The target is a DUF1857-domain-containing protein from Basidiomycota.

Target sequence: MASFAATVLINPEGASPVLTEEQVWRGLQFKGRNPKEFVPMITSAEVLKETDEGSKYTRKVSFGGSPPINETIQEYEPSMVYFEMETGTRVTNVVSYNEKDELLLTFTFSNGIPGIQGDRPSSKELNGKIGAAVAHSVEVIRKMVQEGKL

Starting minibinder sequence: SKEELEALQEEQRELSRDGMFALFFDYVEEKYKTGSPEAKKKFDRQLAKVIELSKKVDEALQEEIDAQ

Structure prediction before any mutation:
Amino acid sequence: MASFAATVLINPEGASPVLTEEQVWRGLQFKGRNPKEFVPMITSAEVLKETDEGSKYTRKVSFGGSPPINETIQEYEPSMVYFEMETGTRVTNVVSYNEKDELLLTFTFSNGIPGIQGDRPSSKELNGKIGAAVAHSVEVIRKMVQEGKL
Amino acid sequence: SKEELEALQEEQRELSRDGMFALFFDYVEEKYKTGSPEAKKKFDRQLAKVIELSKKVDEALQEEIDAQ
């Protein structure tokens, strides 16, 4: 089962607006409950069960109307969202800082990566795919902040 | 017919979640690296097929229920 982690700088040179830790965290919370805004093949999402004042929940998601899949989400505000996919894949979304106090966003995958079958691709190939997915999530969050939705 | 429903359901199983994720990763990678729309077009076409197939499965299922 393949595993990988990819990191991007949240506010690269020229980023506008510059995202704060709080804005990024609220964006990740929104993504967990509204995944279609980030992953367009998820055509419906429904939160089924919440505990721990909303920091732990199960969601039922479908892809183009196909039979739904359950996922369990655990939030560790303001730093990490942990996903357990029904398929056994475990995902984290981690907000961290580098030595220059710059914000980073990391996605980790363990026990399988959706869309990756057979022999594990090289780390360079995986970074091209997964790193772009991380950058895409940051782009969606930045756009939402620009639009006053966050 | 039951045969039509079963054929559509088999096609639905063959259009896998993993396949959609693979196309999504291609789309974001191409967007990030070049800005080219080609991988997005492929993703959009496949998503449209998955949505249409789901509708056909629903219709075929309802026809079998109505025939009961």
């Amino acid at each position: 089962m393949a595993s990988f982690a990819a990191t991007v700088l949240i506010n690269p040179e020229g980023a506008s607006p510059v995202l704060t830790e709080e804005q990024v965290w609220r964006g990740l919370q929104f993504k967990g409950r509204n995944p279609k805004e980030f992953v367009p093949m998820i055509t419906s999402a429904e939160v089924l069960k919440e505990t721990d004042e909303g920091s732990k929940y199960t969601r039922k998601v479908s892809f183009g109307g196909s039979p739904p899949i359950n996922e369990t989400i655990q939030e560790y505000e303001p730093s990490m969202v942990y996903f357990e996919m029904e398929t056994g894949t475990r995902v984290t979304n981690v907000v961290s800082y580098n030595e220059k106090d710059e914000l980073l966003l990391t996605f980790t995958f363990s026990n399988g990566i959706p869309g990756i079958q057979g022999d594990r691709p090289s780390s360079k190939e995986l970074n091209g795919k997964i790193g772009a997915a991380v950058a895409h999530s940051v782009e969606v969050i930045r756009k939402m902040v620009q639009e006053g939705k966050l | 017919s039951k045969e039509e429903l079963e054929a559509l359901q088999e096609e639905q199983r063959e259009l896998s979640r993993d396949g959609m994720f693979a196309l999504f990763f291609d789309y974001v990678e191409e967007k990030y690296k070049t800005g080219s729309p080609e991988a997005k077009k492929k993703f959009d076409r496949q998503l449209a097929k998955v949505i249409e197939l789901s509708k056909k499965v629903d219709e075929a299922l309802q026809e079998e229920i109505d025939a009961q």

Every structure and binding outcome described here comes from computational prediction, not measurement.

Round 1. With the mutation Phe21Ile, does the binder attach to the target better than before?

Prediction: No, it attaches less well. Phe21, on the binder's first helix, rests against target Met41, Phe63 and Pro114. Isoleucine keeps the latter two and picks up Gly115, but loses Met41. The smaller side chain seems unable to span this hydrophobic patch, and the starting design remains the incumbent, the best so far.

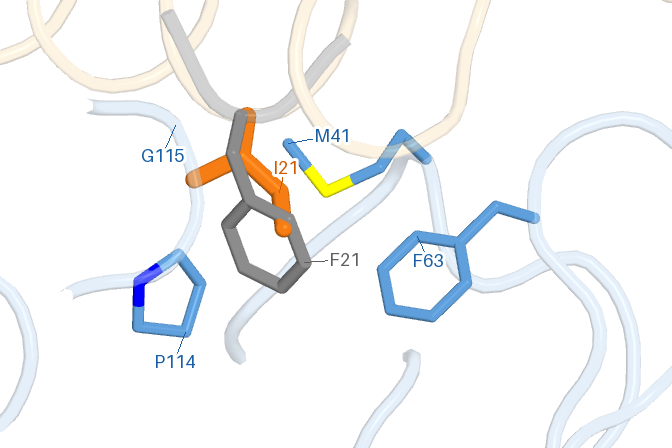
Phe21Ile, with the old side chain in gray, the new one in orange, and target Met41, Phe63, Pro114 and Gly115 in blue. Throughout, dashed lines are the polar contacts of just the one model drawn; some don't hold up in repeat predictions, and the text doesn't count them.

Round 2. Suppose the binder takes on Phe24Asn, Glu29Leu and Phe43Tyr together. What happens to binding?

Prediction: It probably weakens a great deal. In the incumbent, Phe24 and the second helix's Phe43 both cover target Pro40 and Met41, while Glu29 forms a salt bridge with target Lys129. The variant cannot be placed reliably on the target, and this round alone cannot divide the blame.

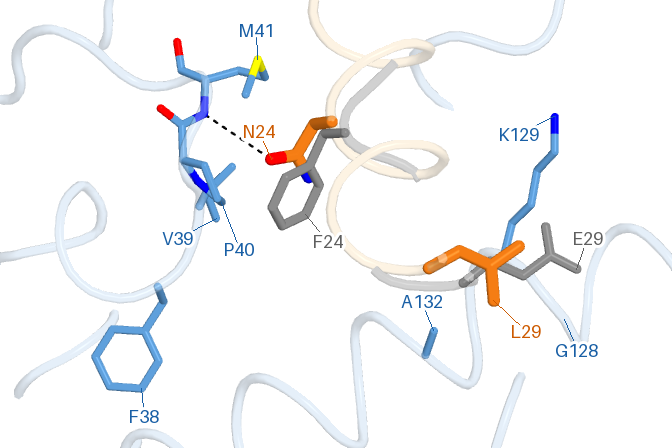
Phe24Asn and Glu29Leu, shown with target residues including Pro40, Met41, Gly128 and Lys129.

Round 3. Does Tyr32Lys improve or worsen binding?

Prediction: It improves it. On the first helix, lysine lies against target Ala132 and Ala135 just as tyrosine does, so the contacts do not explain the gain. Its hydrocarbon stem may supply enough packing while its charged tip stays in water. Tyr32Lys is carried forward.

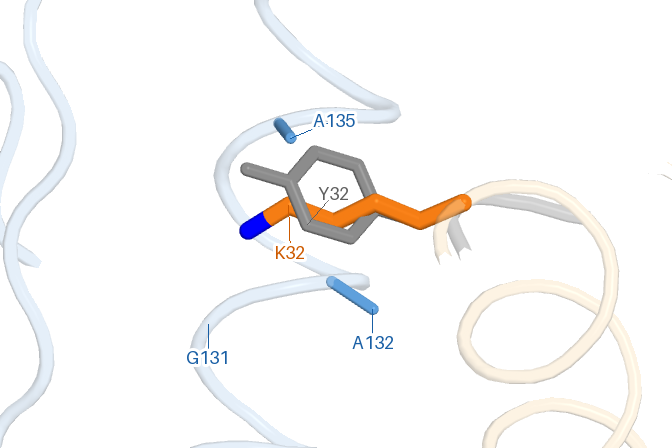
Tyr32Lys beside target Gly131, Ala132 and Ala135.

Round 4. Does Lys31Gly strengthen or weaken the complex?

Prediction: It weakens it sharply, leaving no trustworthy bound arrangement. Binder Lys31 makes a hydrogen bond to target His136 and a salt bridge to Glu139. Glycine has no side chain to offer either partner, and its flexibility may also loosen the first helix.

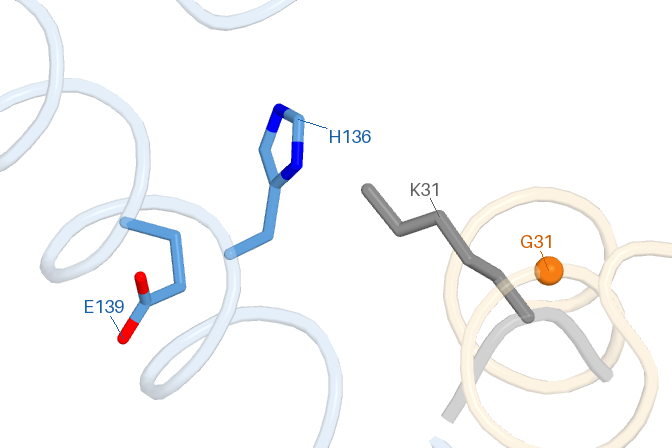
Lys31Gly with target His136 and Glu139.

Round 5. Is Leu47Phe a favorable change for binding?

Prediction: No, it is unfavorable. Leu47, on the second helix, touches target Met41, and phenylalanine extends that reach to Thr43 and Gly64. Binder Met20 also gains contacts, but Lys32 leaves target Ala135 and Ser54 leaves target Gly65. The ring may win its extra contacts at the expense of the wider fit.

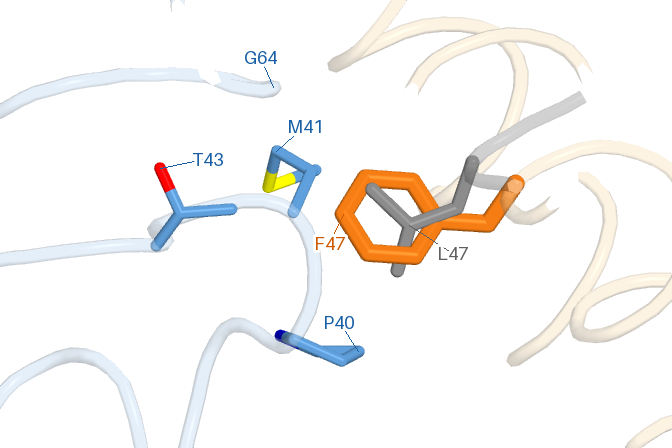
Leu47Phe near target Pro40, Met41, Thr43 and Gly64.

Round 6. After Ile51Asn, does the binder hold the target better?

Prediction: No, it holds far less well. Ile51, on the second helix, sits against target Gly64, whereas asparagine only grazes Thr43. Binder Ser54 loses its packing and hydrogen bond with target Gly65, and Lys32 loses target Ala135. A nonpolar side chain here probably helps seat the helix against the target's loop.

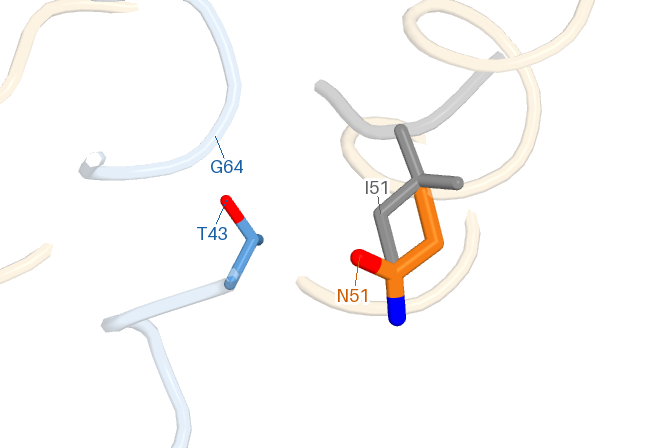
Ile51Asn with target Thr43 and Gly64.

Round 7. Suppose Val28Ser, Phe43Met and Leu47Ile arrive together. How does binding respond?

Prediction: It likely becomes much weaker. The incumbent's Val28 nestles against target Ala132, Ala133 and His136, while its Phe43 and Leu47 meet target Met41. The variant has no dependable bound structure. Disturbing both hydrophobic patches is a plausible cause, though no single mutation can be held responsible.

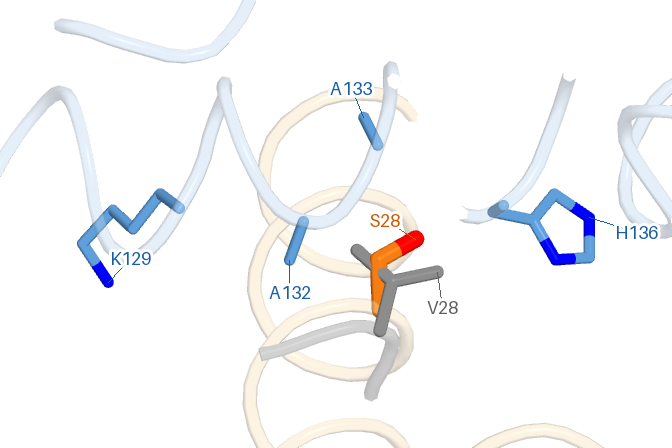
Val28Ser with target Lys129, Ala132, Ala133 and His136.

Round 8. Can you tell whether Lys31Tyr improves or worsens binding to the target?

Prediction: It worsens it. The lysine's links to target His136 and Glu139 disappear, and tyrosine finds no lasting contact of its own. The setback is milder than with glycine, perhaps because tyrosine supports a helix better, but both results point to the value of a long, positively charged side chain here.

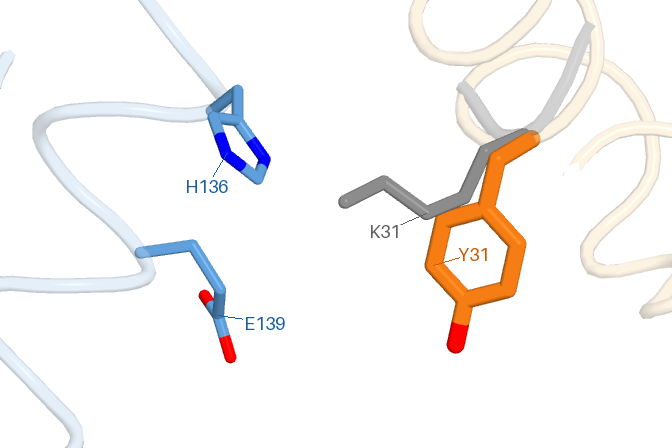
Lys31Tyr beside target His136 and Glu139.

Round 9. Is the complex stronger or weaker with Val28Leu?

Prediction: Weaker. Leucine meets the same target residues as valine: Ala132, Ala133 and His136. Its neighbors on the first helix shift, however. Phe24 trades target His136 for Val39, Glu29 stops packing against target Lys129, and Lys31 loses its hydrogen bond to His136. The longer side chain may crowd a spot where binder and target helices run close together.

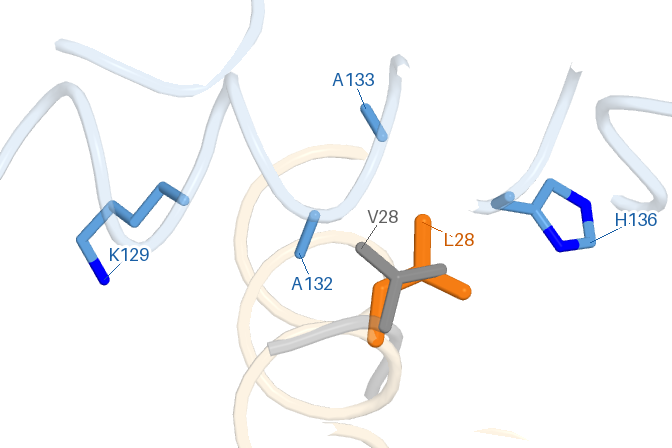
Val28Leu among target Lys129, Ala132, Ala133 and His136.

Round 10. Does Asp26Phe count as a favorable mutation?

Prediction: No, it is strongly unfavorable. Asp26, on the first helix, pairs its negative charge with target Lys129. Phenylalanine cannot form that salt bridge, which may be why the variant finds no convincing position on the target.

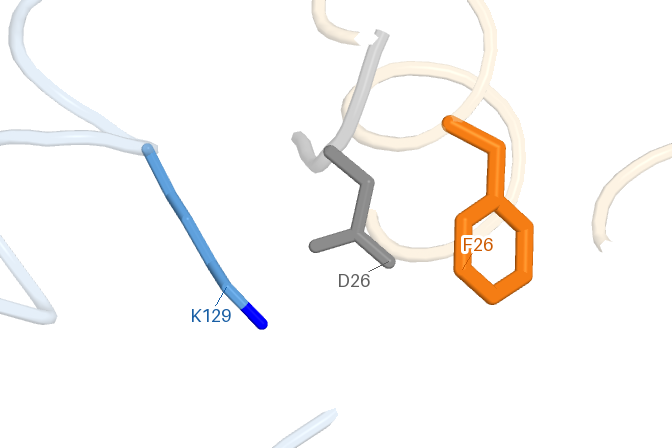
Asp26Phe with target Lys129.

Round 11. Does the binder attach better once it carries Phe25Glu?

Prediction: No, it attaches much less well. Binder Phe25 lies against Lys129, Ile130 and Ala133 on a target helix. Glutamate might look like a partner for the lysine, but no reliable complex emerges. The ring probably uses the lysine's hydrocarbon stem as part of a nonpolar surface, where burying a charge would be costly.

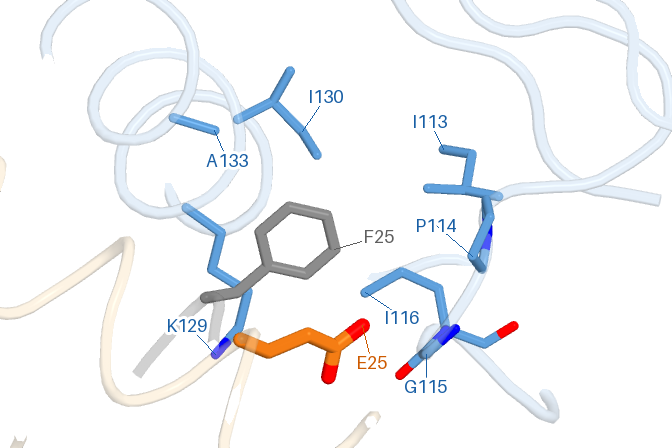
Phe25Glu, laid onto the earlier design's pose, with target residues including Pro114, Lys129, Ile130 and Ala133.

Round 12. Suppose Phe24Asn is introduced alone. What happens to binding?

Prediction: It probably falls steeply. Binder Phe24 spans target Pro40, Met41 and His136, and asparagine retains only Met41. Binder Lys31 also loses its bonds to target His136 and Glu139. New contacts from binder Arg17 and Tyr27 to target Pro67 and Pro40, respectively, do not appear to compensate. This mutation is damaging even without its companions from round 2.

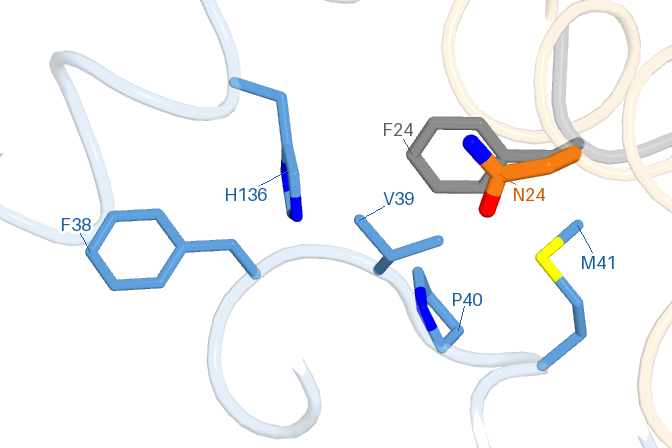
Phe24Asn with target Phe38, Val39, Pro40, Met41 and His136.

Round 13. Will Phe21Trp improve or worsen binding?

Prediction: It improves it. Tryptophan keeps target Met41, Phe63 and Pro114 and reaches Val39 and Met85 as well. Elsewhere on the binder, Arg17 gains a salt bridge to target Glu86, Met20 meets target Phe63, and Phe24 meets target Val39. Together with the isoleucine result, this suggests a site that suits a broad aromatic ring. Phe21Trp joins Tyr32Lys in the incumbent.

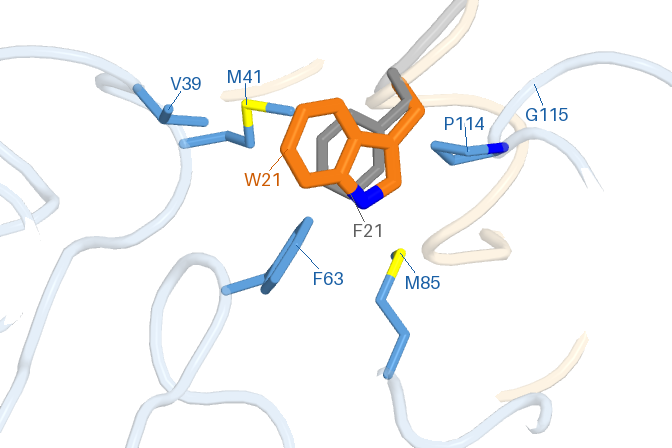
Phe21Trp among target Val39, Met41, Phe63, Met85, Pro114 and Gly115.

Round 14. Do Phe25Tyr, Ile51Val and Ser54Thr together strengthen or weaken the complex?

Prediction: They strengthen it. Binder Tyr25 preserves the ring's contacts with target Pro114, Lys129, Ile130 and Ala133 and adds a hydrogen bond to the Pro114 backbone. On the second helix, Val51 still touches target Gly64, while Thr54 gives up serine's hold on target Gly64 and Gly65 and only brushes Ser66.

Binder Met20 gains target Gly64, although the contacts of Arg17, Trp21 and Ala22 with target Glu86, Met85 and Gly115, respectively, lapse. The new hydrogen bond is an appealing explanation, but no variant tests it alone. All three mutations are carried forward.

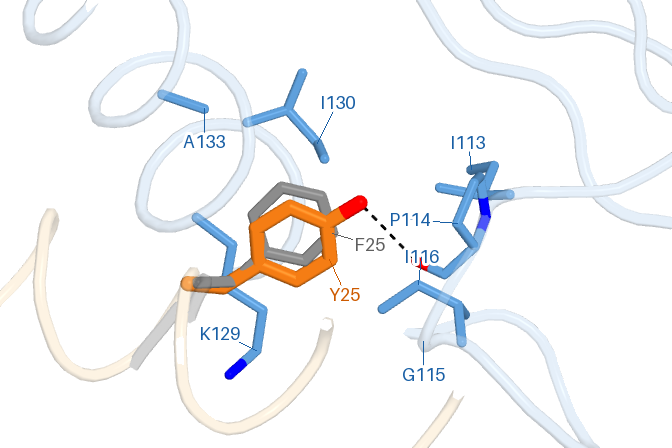
Phe25Tyr with target residues including Pro114, Lys129, Ile130 and Ala133.

Round 15. Is Leu47Met favorable for binding the target?

Prediction: No, it is highly unfavorable. Both side chains touch target Met41, so the contacts leave the drop unexplained. Methionine is more flexible, and leucine's particular shape may matter, an idea that also fits the earlier result with phenylalanine.

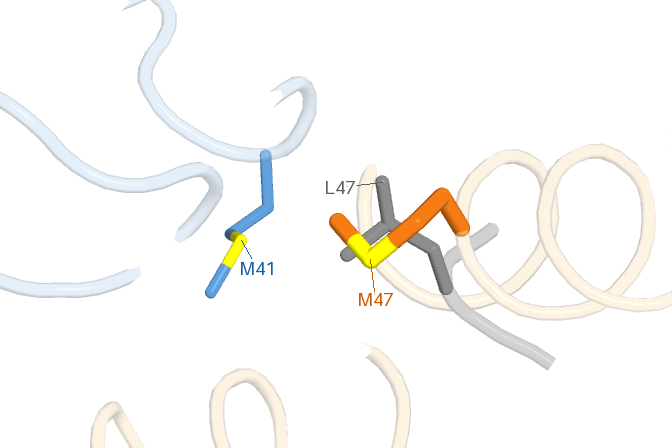
Leu47Met beside target Met41.

Round 16. With Asp18Glu, Phe43Leu and Leu47Val, does the binder attach better than the incumbent?

Prediction: No, it attaches far less well. On the first helix, Glu18 keeps aspartate's hydrogen bonds to target Gly115 and Gln117, while its packing moves from the former to the latter. On the second, Leu43 and Val47 still reach target Met41, but position 43 loses Pro40.

Binder Val50 and Thr54 pick up target Gly64 as Met20 leaves it, and Gln12 meets target Ser66. Thinner coverage of target Pro40 and Met41 could outweigh the additions, though the mutations' effects cannot be separated.

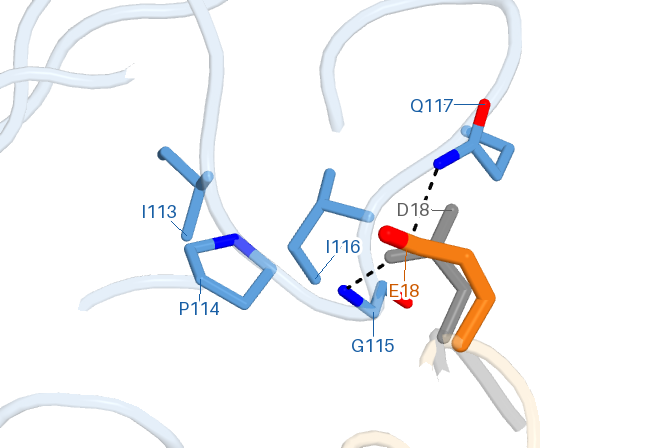
Asp18Glu alongside target Ile113, Pro114, Gly115, Ile116 and Gln117.

Round 17. Suppose the binder acquires Lys40Tyr. What becomes of its binding?

Prediction: It likely weakens greatly. Neither side chain at this second-helix position makes a persistent target contact, yet the binder shifts. Its Trp21 loses target Met41, and its Met20 and Val51 both lose target Gly64. The effect appears indirect, perhaps working through the way the binder's helices sit together.

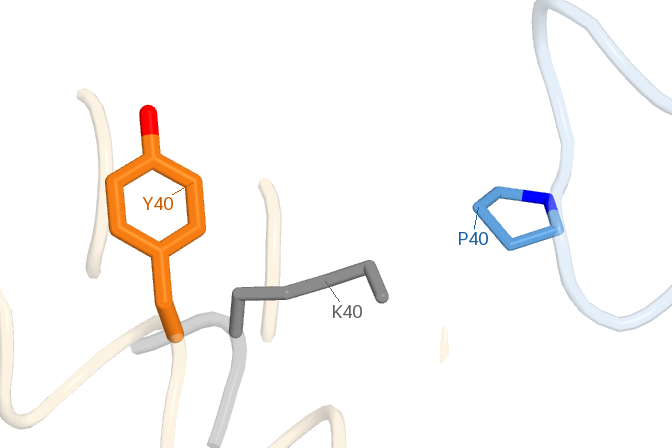
Lys40Tyr shown with target Pro40.

Round 18. Do Phe24Asn, Phe43Leu and Leu47Phe improve or worsen binding?

Prediction: They worsen it severely, and no credible bound arrangement remains. In the incumbent, all three positions gather around target Met41, with Phe24 and Phe43 also covering Pro40. Phe24Asn and Leu47Phe each set back an earlier incumbent on their own, so disruption of this cluster is a reasonable inference.

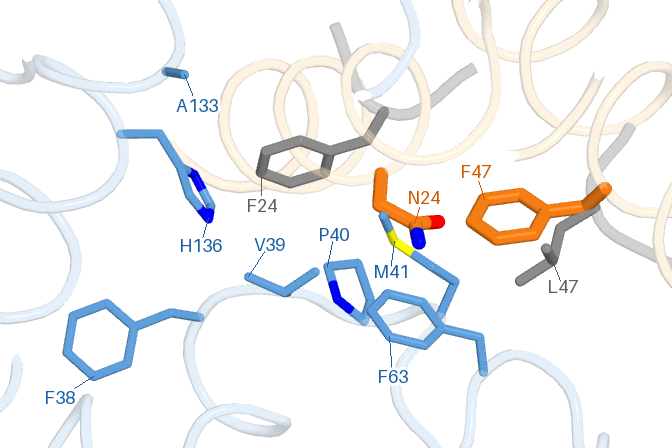
Phe24Asn and Leu47Phe, laid onto the earlier design's pose, with target residues including Pro40, Met41, Phe63 and His136.

The best design overall is the incumbent from round 14. It carries Phe21Trp, Phe25Tyr, Tyr32Lys, Ile51Val and Ser54Thr, and is predicted to bind far better than the starting design, with a confidently modelled interface.

Final sequence: SKEELEALQEEQRELSRDGMWALFYDYVEEKKKTGSPEAKKKFDRQLAKVVELTKKVDEALQEEIDAQ

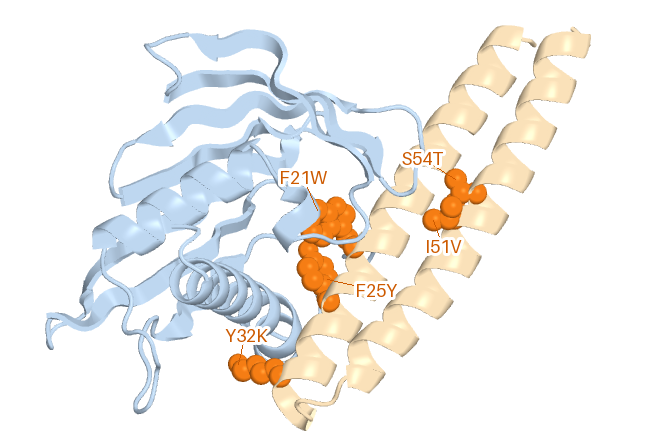
The final complex, with the target in pale blue, the binder in pale orange, and side chains that differ from the start as orange spheres.

For this target, the predictions favor an aromatic core on the binder's first helix. Trp21 spreads across target Val39, Met41, Phe63 and Pro114, and Phe24 connects target Pro40 and Met41 with His136. Position 25 suits a ring against target Lys129, Ile130 and Ala133, with tyrosine also bonding to the Pro114 backbone. Nearby, compact valine is preferred to leucine at 28.

Around that core, the favored binder keeps its polar partnerships: Asp26 with target Lys129, Lys31 with target His136 and Glu139, and Asp18 with target Gly115 and Gln117. Lysine is preferred to tyrosine at 32. From the second helix, Phe43 and Leu47 cover target Met41, and a nonpolar residue at 51, isoleucine or valine, rests on target Gly64.

The predictions argue against replacing the core rings with smaller or charged side chains, breaking the salt bridges at 26 and 31, or putting asparagine at 51. Extra bulk is expected to help at 21 but to hurt at 28 and 47. Even mutations that look harmless deserve caution, such as methionine for leucine at 47, or tyrosine at 40, a position with no direct hold on the target.